# Reshaping a minibinder, side chain by side chain

The target is an HTH araC/xylS-type domain-containing protein from Niastella.

Target sequence: MNKDEPQPEADSANVDLIRSRLNNFMLQQQPFLKPHYKLKDLAEDLQMPLHQLSAFLNKRLGMHFTDYLNQFRIKYCEDLIKNEKPGKINMKDLVAKCGFHNRNTFTTAFKKFTGKTPSDYVRNRLYM

Starting minibinder sequence: PSSDLEDMIRFLKFQVRMLARNMGDWRHRRRGGRSGSRRLRRQLRRLKRELRRLMRELRQQEAQ

Every structure and outcome here is computed, and none rests on a measurement.

## The first helix and its partners

Candidate 1 gives the binder aspartate in place of Met8, tyrosine in place of Met18 and histidine in place of Leu19. Met8 rests against the target's Asn23, Asn24 and Leu27, and Met18 against its Phe113, while Leu19 has no consistent partner. Is this a gain, a loss or neutral for binding?

Prediction: a loss. The binder cannot be placed reliably, so the starting design remains the baseline. Putting a charge beside the target's Leu27 may contribute, though no replacement is tested alone.

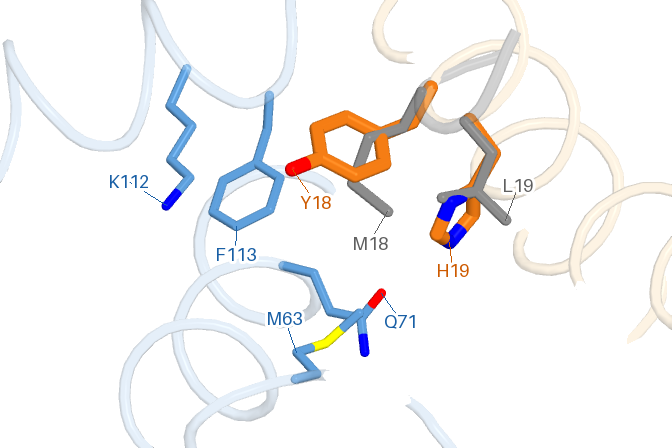
Tyrosine in place of Met18 and histidine in place of Leu19, overlaid on the earlier pose, with old side chains gray, new ones orange and target Met63, Gln71, Lys112 and Phe113 blue. The close-ups each come from a single predicted structure, whose polar contacts are dashed; the description keeps to bonds found in a majority of the models.

Candidate 2 puts histidine in place of Phe11 and phenylalanine in place of Arg17. Phe11 nestles among the target's Asn23, Leu27, Gln71, Phe72 and Lys75, and Arg17 forms a salt bridge with its Glu78. Could this cost the binder some grip?

Prediction: yes, the grip loosens greatly. No dependable pose emerges. Histidine is probably too polar for that site, and phenylalanine cannot form a salt bridge.

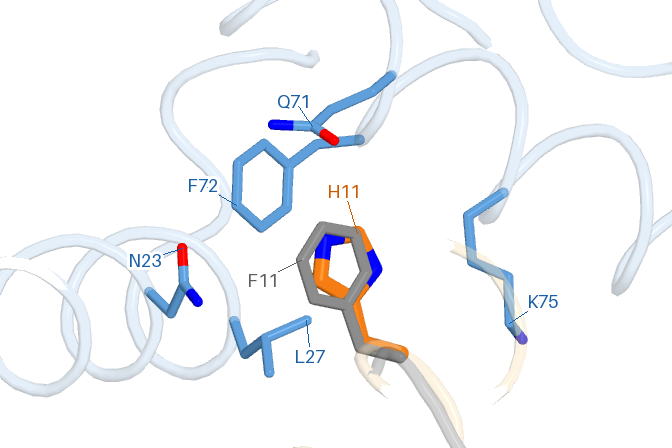
Histidine in place of Phe11, overlaid on the earlier pose, with target Asn23, Leu27, Gln71, Phe72 and Lys75.

Candidate 3 has glutamine in place of Arg17, the partner of target Glu78, and glutamate in place of Arg21, which lies against target Thr114 and Gly115. Does it bind less well than the baseline?

Prediction: yes, far less well. Its placement is uncertain, but losing positive charge near the target's Glu78 is a plausible cause.

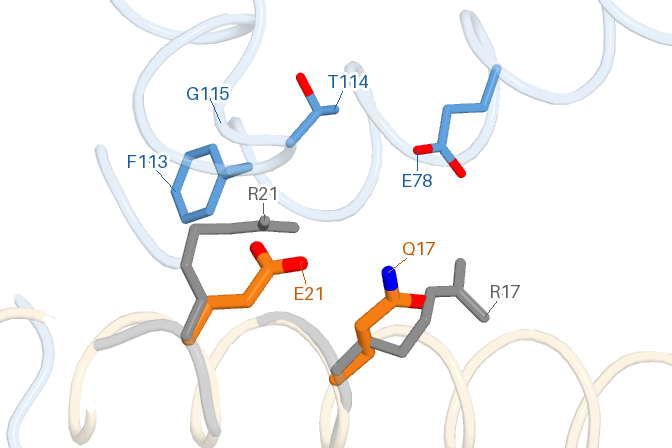
Glutamine in place of Arg17 and glutamate in place of Arg21, overlaid on the earlier pose, with target Glu78, Phe113, Thr114 and Gly115.

## Across both helices

Candidate 4 puts leucine in place of Met18, which touches target Phe113, and aspartate in place of Glu50, a second-helix residue near the similarly charged target Asp16. Is it a better binder, a worse one or equivalent?

Prediction: a much worse binder. There is no trustworthy pose to inspect. Both replacements keep their chemical class, which suggests that shape or reach matters.

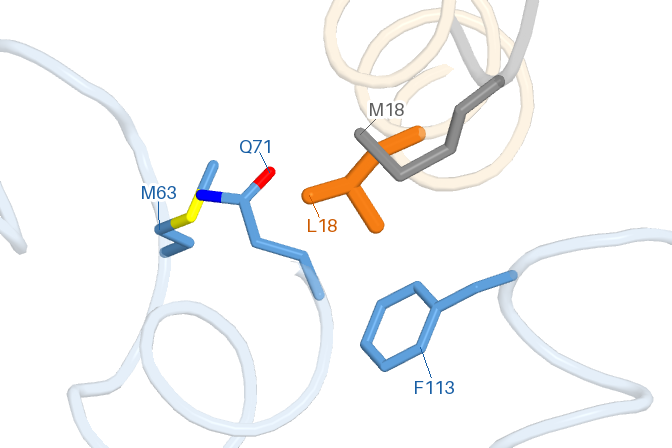
Leucine in place of Met18, with target Met63, Gln71 and Phe113.

Candidate 5 has lysine in place of Asp7, which only grazes the target's Leu27 from the first helix. Does binding gain, lose or hold level?

Prediction: a large gain, and this becomes the baseline. Lysine also just brushes that leucine, so contacts do not explain the result. The charge reversal might act at longer range or on the helix itself.

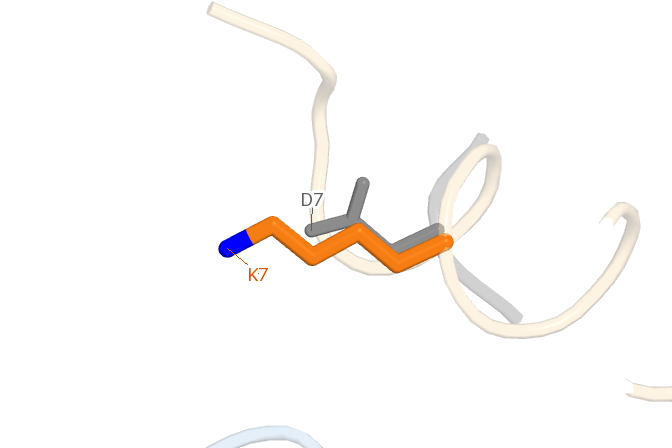
Lysine in place of Asp7, with no target residue close enough to draw.

Candidate 6 puts methionine in place of Arg10, near the target's positive Lys75, and asparagine in place of Gln43, which now hydrogen-bonds to the backbone of target Leu61. Could the binder lose some of its hold?

Prediction: yes, it loosens sharply. Met10 skims the target's Lys75, Asn43 bonds to the backbone of its Arg60, and the binder's Arg21 loses touch with target Gly115. A shorter side chain at 43 may shift the binder, but either replacement could be responsible.

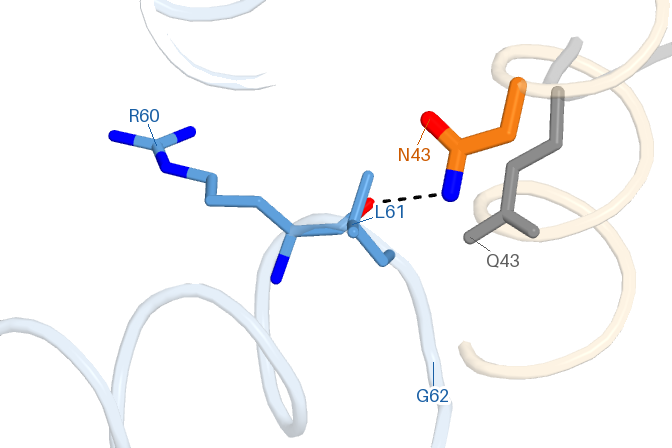
Asparagine in place of Gln43, with target Arg60, Leu61 and Gly62.

Candidate 7 has proline in place of Phe11, whose ring sits by target Leu27 and Phe72, and histidine in place of Gln15, which touches and hydrogen-bonds to target Gln71. Is binding weaker than the baseline's?

Prediction: yes, much weaker. No convincing arrangement appears. Proline removes the ring and tends to disrupt helices, while histidine may not reproduce the hydrogen bond.

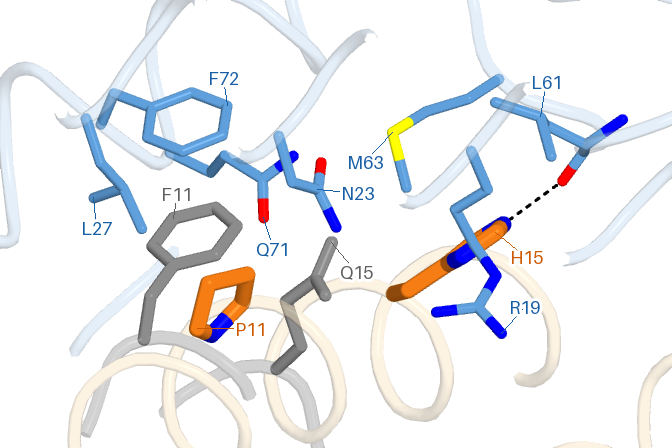
Proline in place of Phe11 and histidine in place of Gln15, with target residues including Asn23, Leu27, Gln71 and Phe72.

Candidate 8 puts tyrosine in place of Phe14 and leucine in place of Met18. Both original residues meet the target's Phe113, and the ring also lies along its Gln71, Lys75 and Glu78. Better binder, worse or equivalent?

Prediction: far worse, with the pose unresolved. Leucine at 18 has now featured in two large losses, hinting that its branched shape fits poorly, although the added hydroxyl at 14 could also hurt.

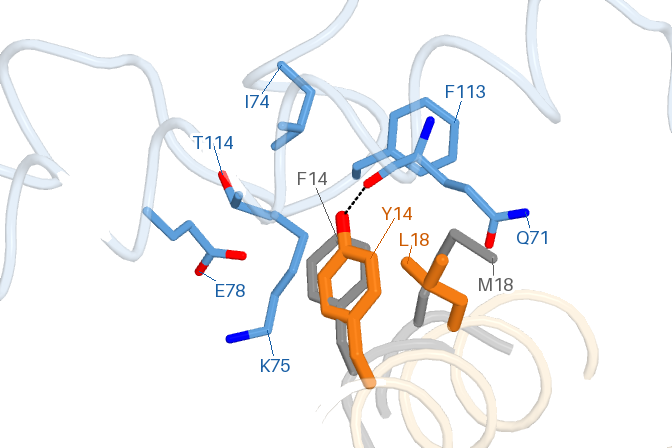
Tyrosine in place of Phe14 and leucine in place of Met18, with target residues including Gln71, Lys75, Glu78 and Phe113.

Candidate 9 has tyrosine in place of Met18, beside target Phe113, and valine in place of Leu47, which leans on target Arg19. Should it count as a gain, a loss or neutral?

Prediction: a gain, and both replacements join the baseline. Tyr18 reaches the target's Lys112 as well as its Phe113, while Val47 keeps no regular contact. The broader ring is a plausible but unisolated cause. Its presence here suggests that candidate 1 suffered from its other replacements.

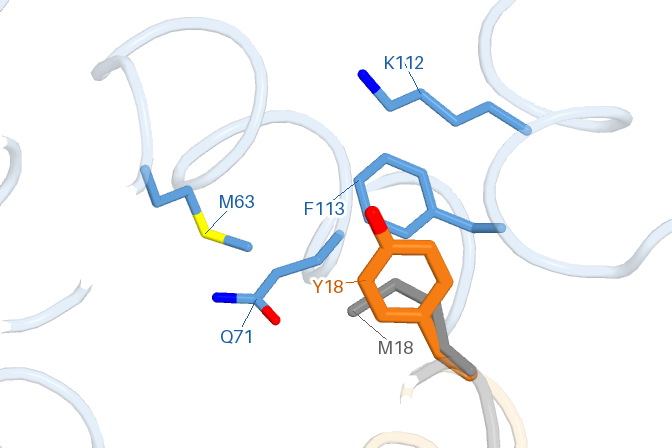
Tyrosine in place of Met18, with target Met63, Gln71, Lys112 and Phe113.

Candidate 10 puts valine in place of Met8, leucine in place of Phe11 and aspartate in place of Glu50. In this baseline, Met8 meets target Asn23, Asn24 and Leu27; Phe11 meets target Leu27, Gln71, Phe72 and Lys75; and Glu50 grazes target Ser20. Could the grip suffer?

Prediction: yes, it loosens. Val8 retains only target Leu27, and Leu11 picks up target Asn23 but loses Gln71 and Lys75. Asp50 forms a salt bridge with the target's Arg19, yet sits near its negative Asp16. The smaller hydrophobic side chains probably cover the surface less well.

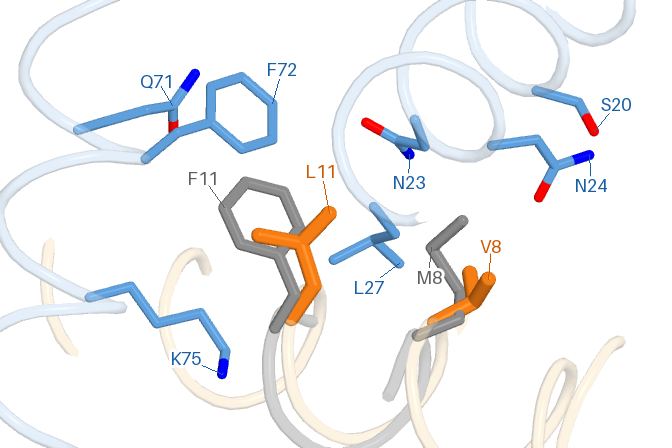
Valine in place of Met8 and leucine in place of Phe11, with target residues including Asn23, Asn24, Leu27 and Phe72.

## The second helix and the adjoining loop

Candidate 11 has histidine in place of Gln43, currently hydrogen-bonded to the backbone of target Arg60. Does it bind less well than the baseline?

Prediction: no, about as well, and the baseline stands. His43 rests on target Leu61 and bonds to its backbone, apparently an even trade.

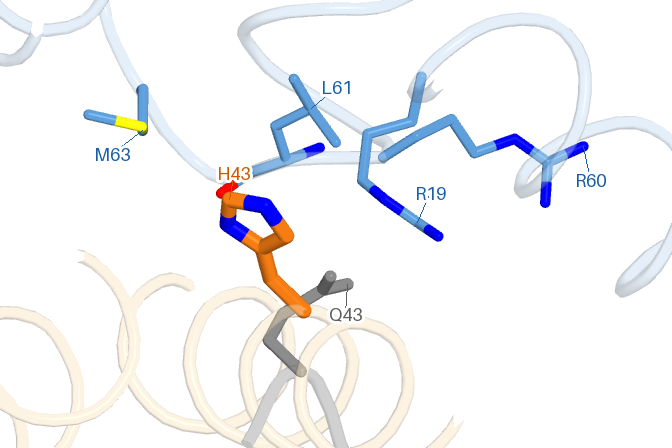
Histidine in place of Gln43, with target Arg19, Arg60, Leu61 and Met63.

Candidate 12 combines isoleucine in place of Arg39, histidine in place of Gln43 and aspartate in place of Arg46. Arg39 and Gln43 bond to the target's backbone at Lys59 and Arg60, respectively. Arg46 touches the target's Val15, near its positive Arg19. Is this binder better, worse or equivalent?

Prediction: better, and all three enter the baseline. Ile39 lies against target Lys59 and Arg60. His43 bonds to the backbone of target Leu61 and touches both it and Met63, while the binder's Leu40 gains contact with target Gly62. Closer packing may explain the gain, though histidine alone was neutral. Asp46 sits near the target's Asp16, exchanging one like-charge pairing for another.

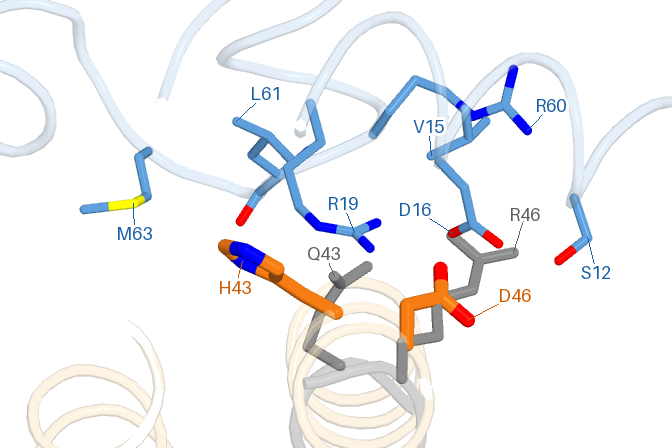
Aspartate in place of Arg46 and histidine in place of Gln43, with target residues including Val15, Asp16, Arg19, Leu61 and Met63.

Candidate 13 puts glutamine in place of Arg53, which has no lasting contact with the target. Gain, loss or neutral?

Prediction: neutral, so arginine stays. Gln53 finds no partner either. The binder's Leu40 loses target Gly62 and its Arg49 loses a hydrogen bond to target Ser12, suggesting that neither contact is essential.

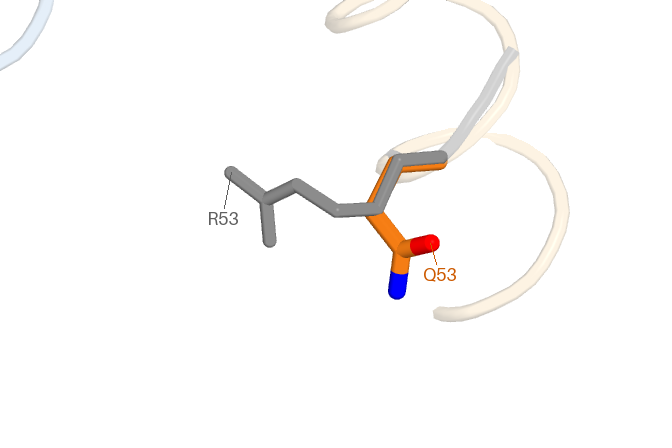
Glutamine in place of Arg53, with no target residue near enough to show.

Candidate 14 has threonine in place of Gly33, a binder loop residue without a regular target partner. Could this weaken the grip?

Prediction: no, it stays much as before, and the baseline is unchanged. Threonine makes no stable contact either, which probably explains the tolerance.

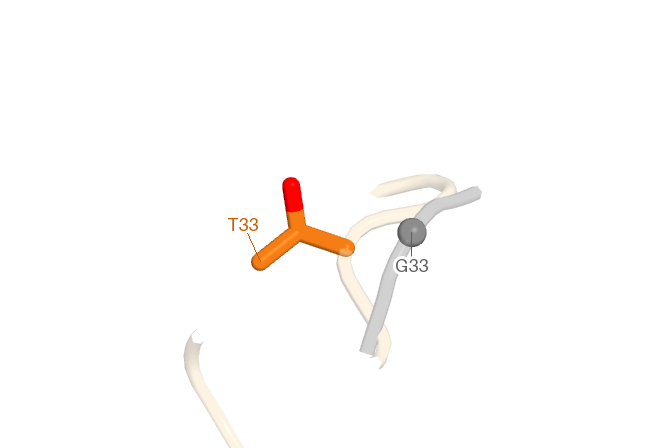
Threonine in place of Gly33, with no target residue in drawing range.

## Around the target's Gln71 and Lys75

Candidate 15 puts lysine in place of Arg10, close to the like charge of target Lys75. Does it bind less tightly than the baseline?

Prediction: no, about equally, and arginine is retained. Lys10 makes only glancing contact with the target's lysine, so either positive side chain seems acceptable.

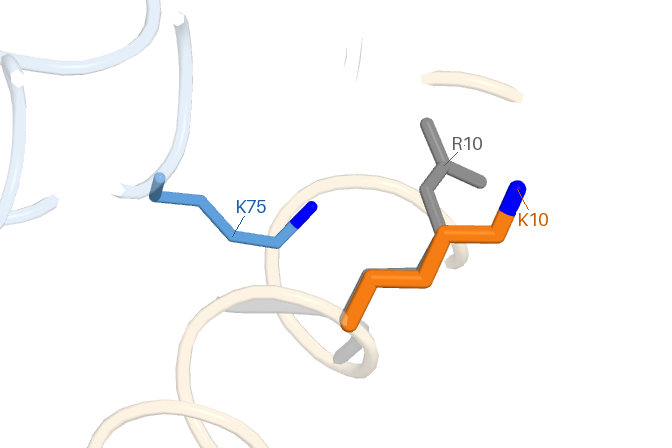
Lysine in place of Arg10, with target Lys75.

Candidate 16 has tyrosine in place of Phe14, methionine in place of Gln15 and glycine in place of Glu50. Phe14 covers the target's Gln71, Ile74, Lys75 and Glu78; Gln15 hydrogen-bonds to its Gln71; and Glu50 now forms a salt bridge with its Arg19. Better, worse or equivalent?

Prediction: a far worse binder, with no reliable pose. Methionine and glycine cannot preserve those polar links, and glycine may destabilize the helix. Tyrosine at 14 again accompanies a large loss, but is never tested alone.

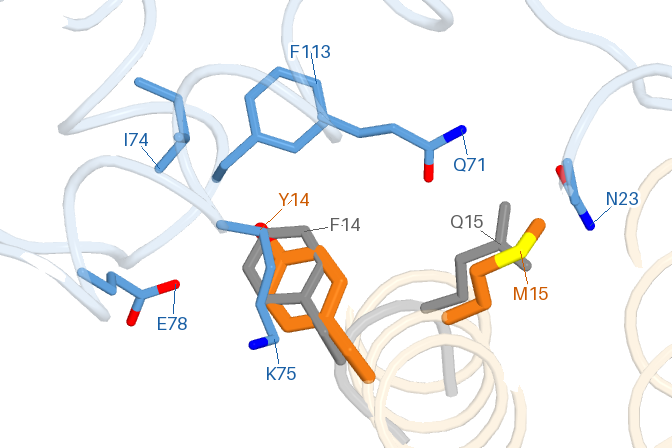
Tyrosine in place of Phe14 and methionine in place of Gln15, with target residues including Gln71, Ile74, Lys75 and Glu78.

## The whole interface

The best design is candidate 12, predicted to bind far better than the start, with a confidently modelled interface. It carries the replacements Lys7, Tyr18, Ile39, His43, Asp46 and Val47.

Final sequence: PSSDLEKMIRFLKFQVRYLARNMGDWRHRRRGGRSGSRILRRHLRDVKRELRRLMRELRQQEAQ

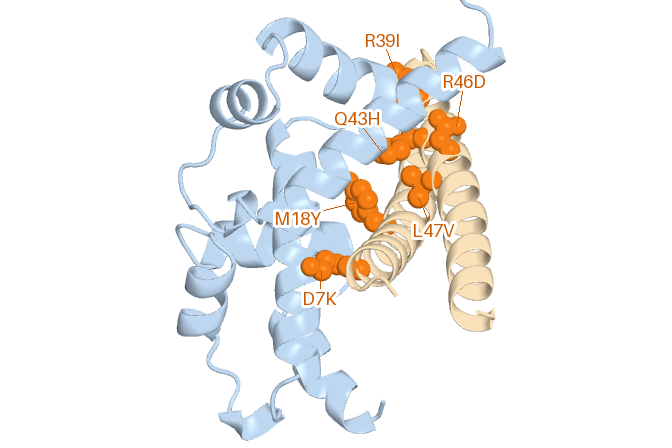
The final complex, with the target pale blue, the binder pale orange and side chains that differ from the start as orange spheres.

On the binder's first helix, the predictions favor large, mostly nonpolar side chains: Met8 and Phe11 around target Leu27, Phe14 along target Ile74 and Lys75, and Tyr18 on target Lys112 and Phe113. Polar links flank them, from Gln15 to target Gln71, Arg17 to target Glu78, and Arg21 to the target's backbone at Lys112 and Phe113. Lysine at 7 is the only replacement to deliver a predicted gain on its own, despite scant contact.

On the second helix, they favor a combination that includes hydrophobic Ile39 and hydrogen-bonding His43 against the target's stretch from Lys59 to Met63. Farther along, the binder's Arg49 and Glu50 pair with the target's Asp16 and Arg19. Binder positions 33 and 53 tolerate the replacements tried.

The predictions argue against shrinking Met8 or Phe11, removing the positive charges at 17 and 21, replacing Gln15, and using tyrosine at 14, leucine at 18, asparagine at 43, aspartate at 50 or helix breakers in either helix. These warnings all come from combined replacements, so the cost of each one remains uncertain.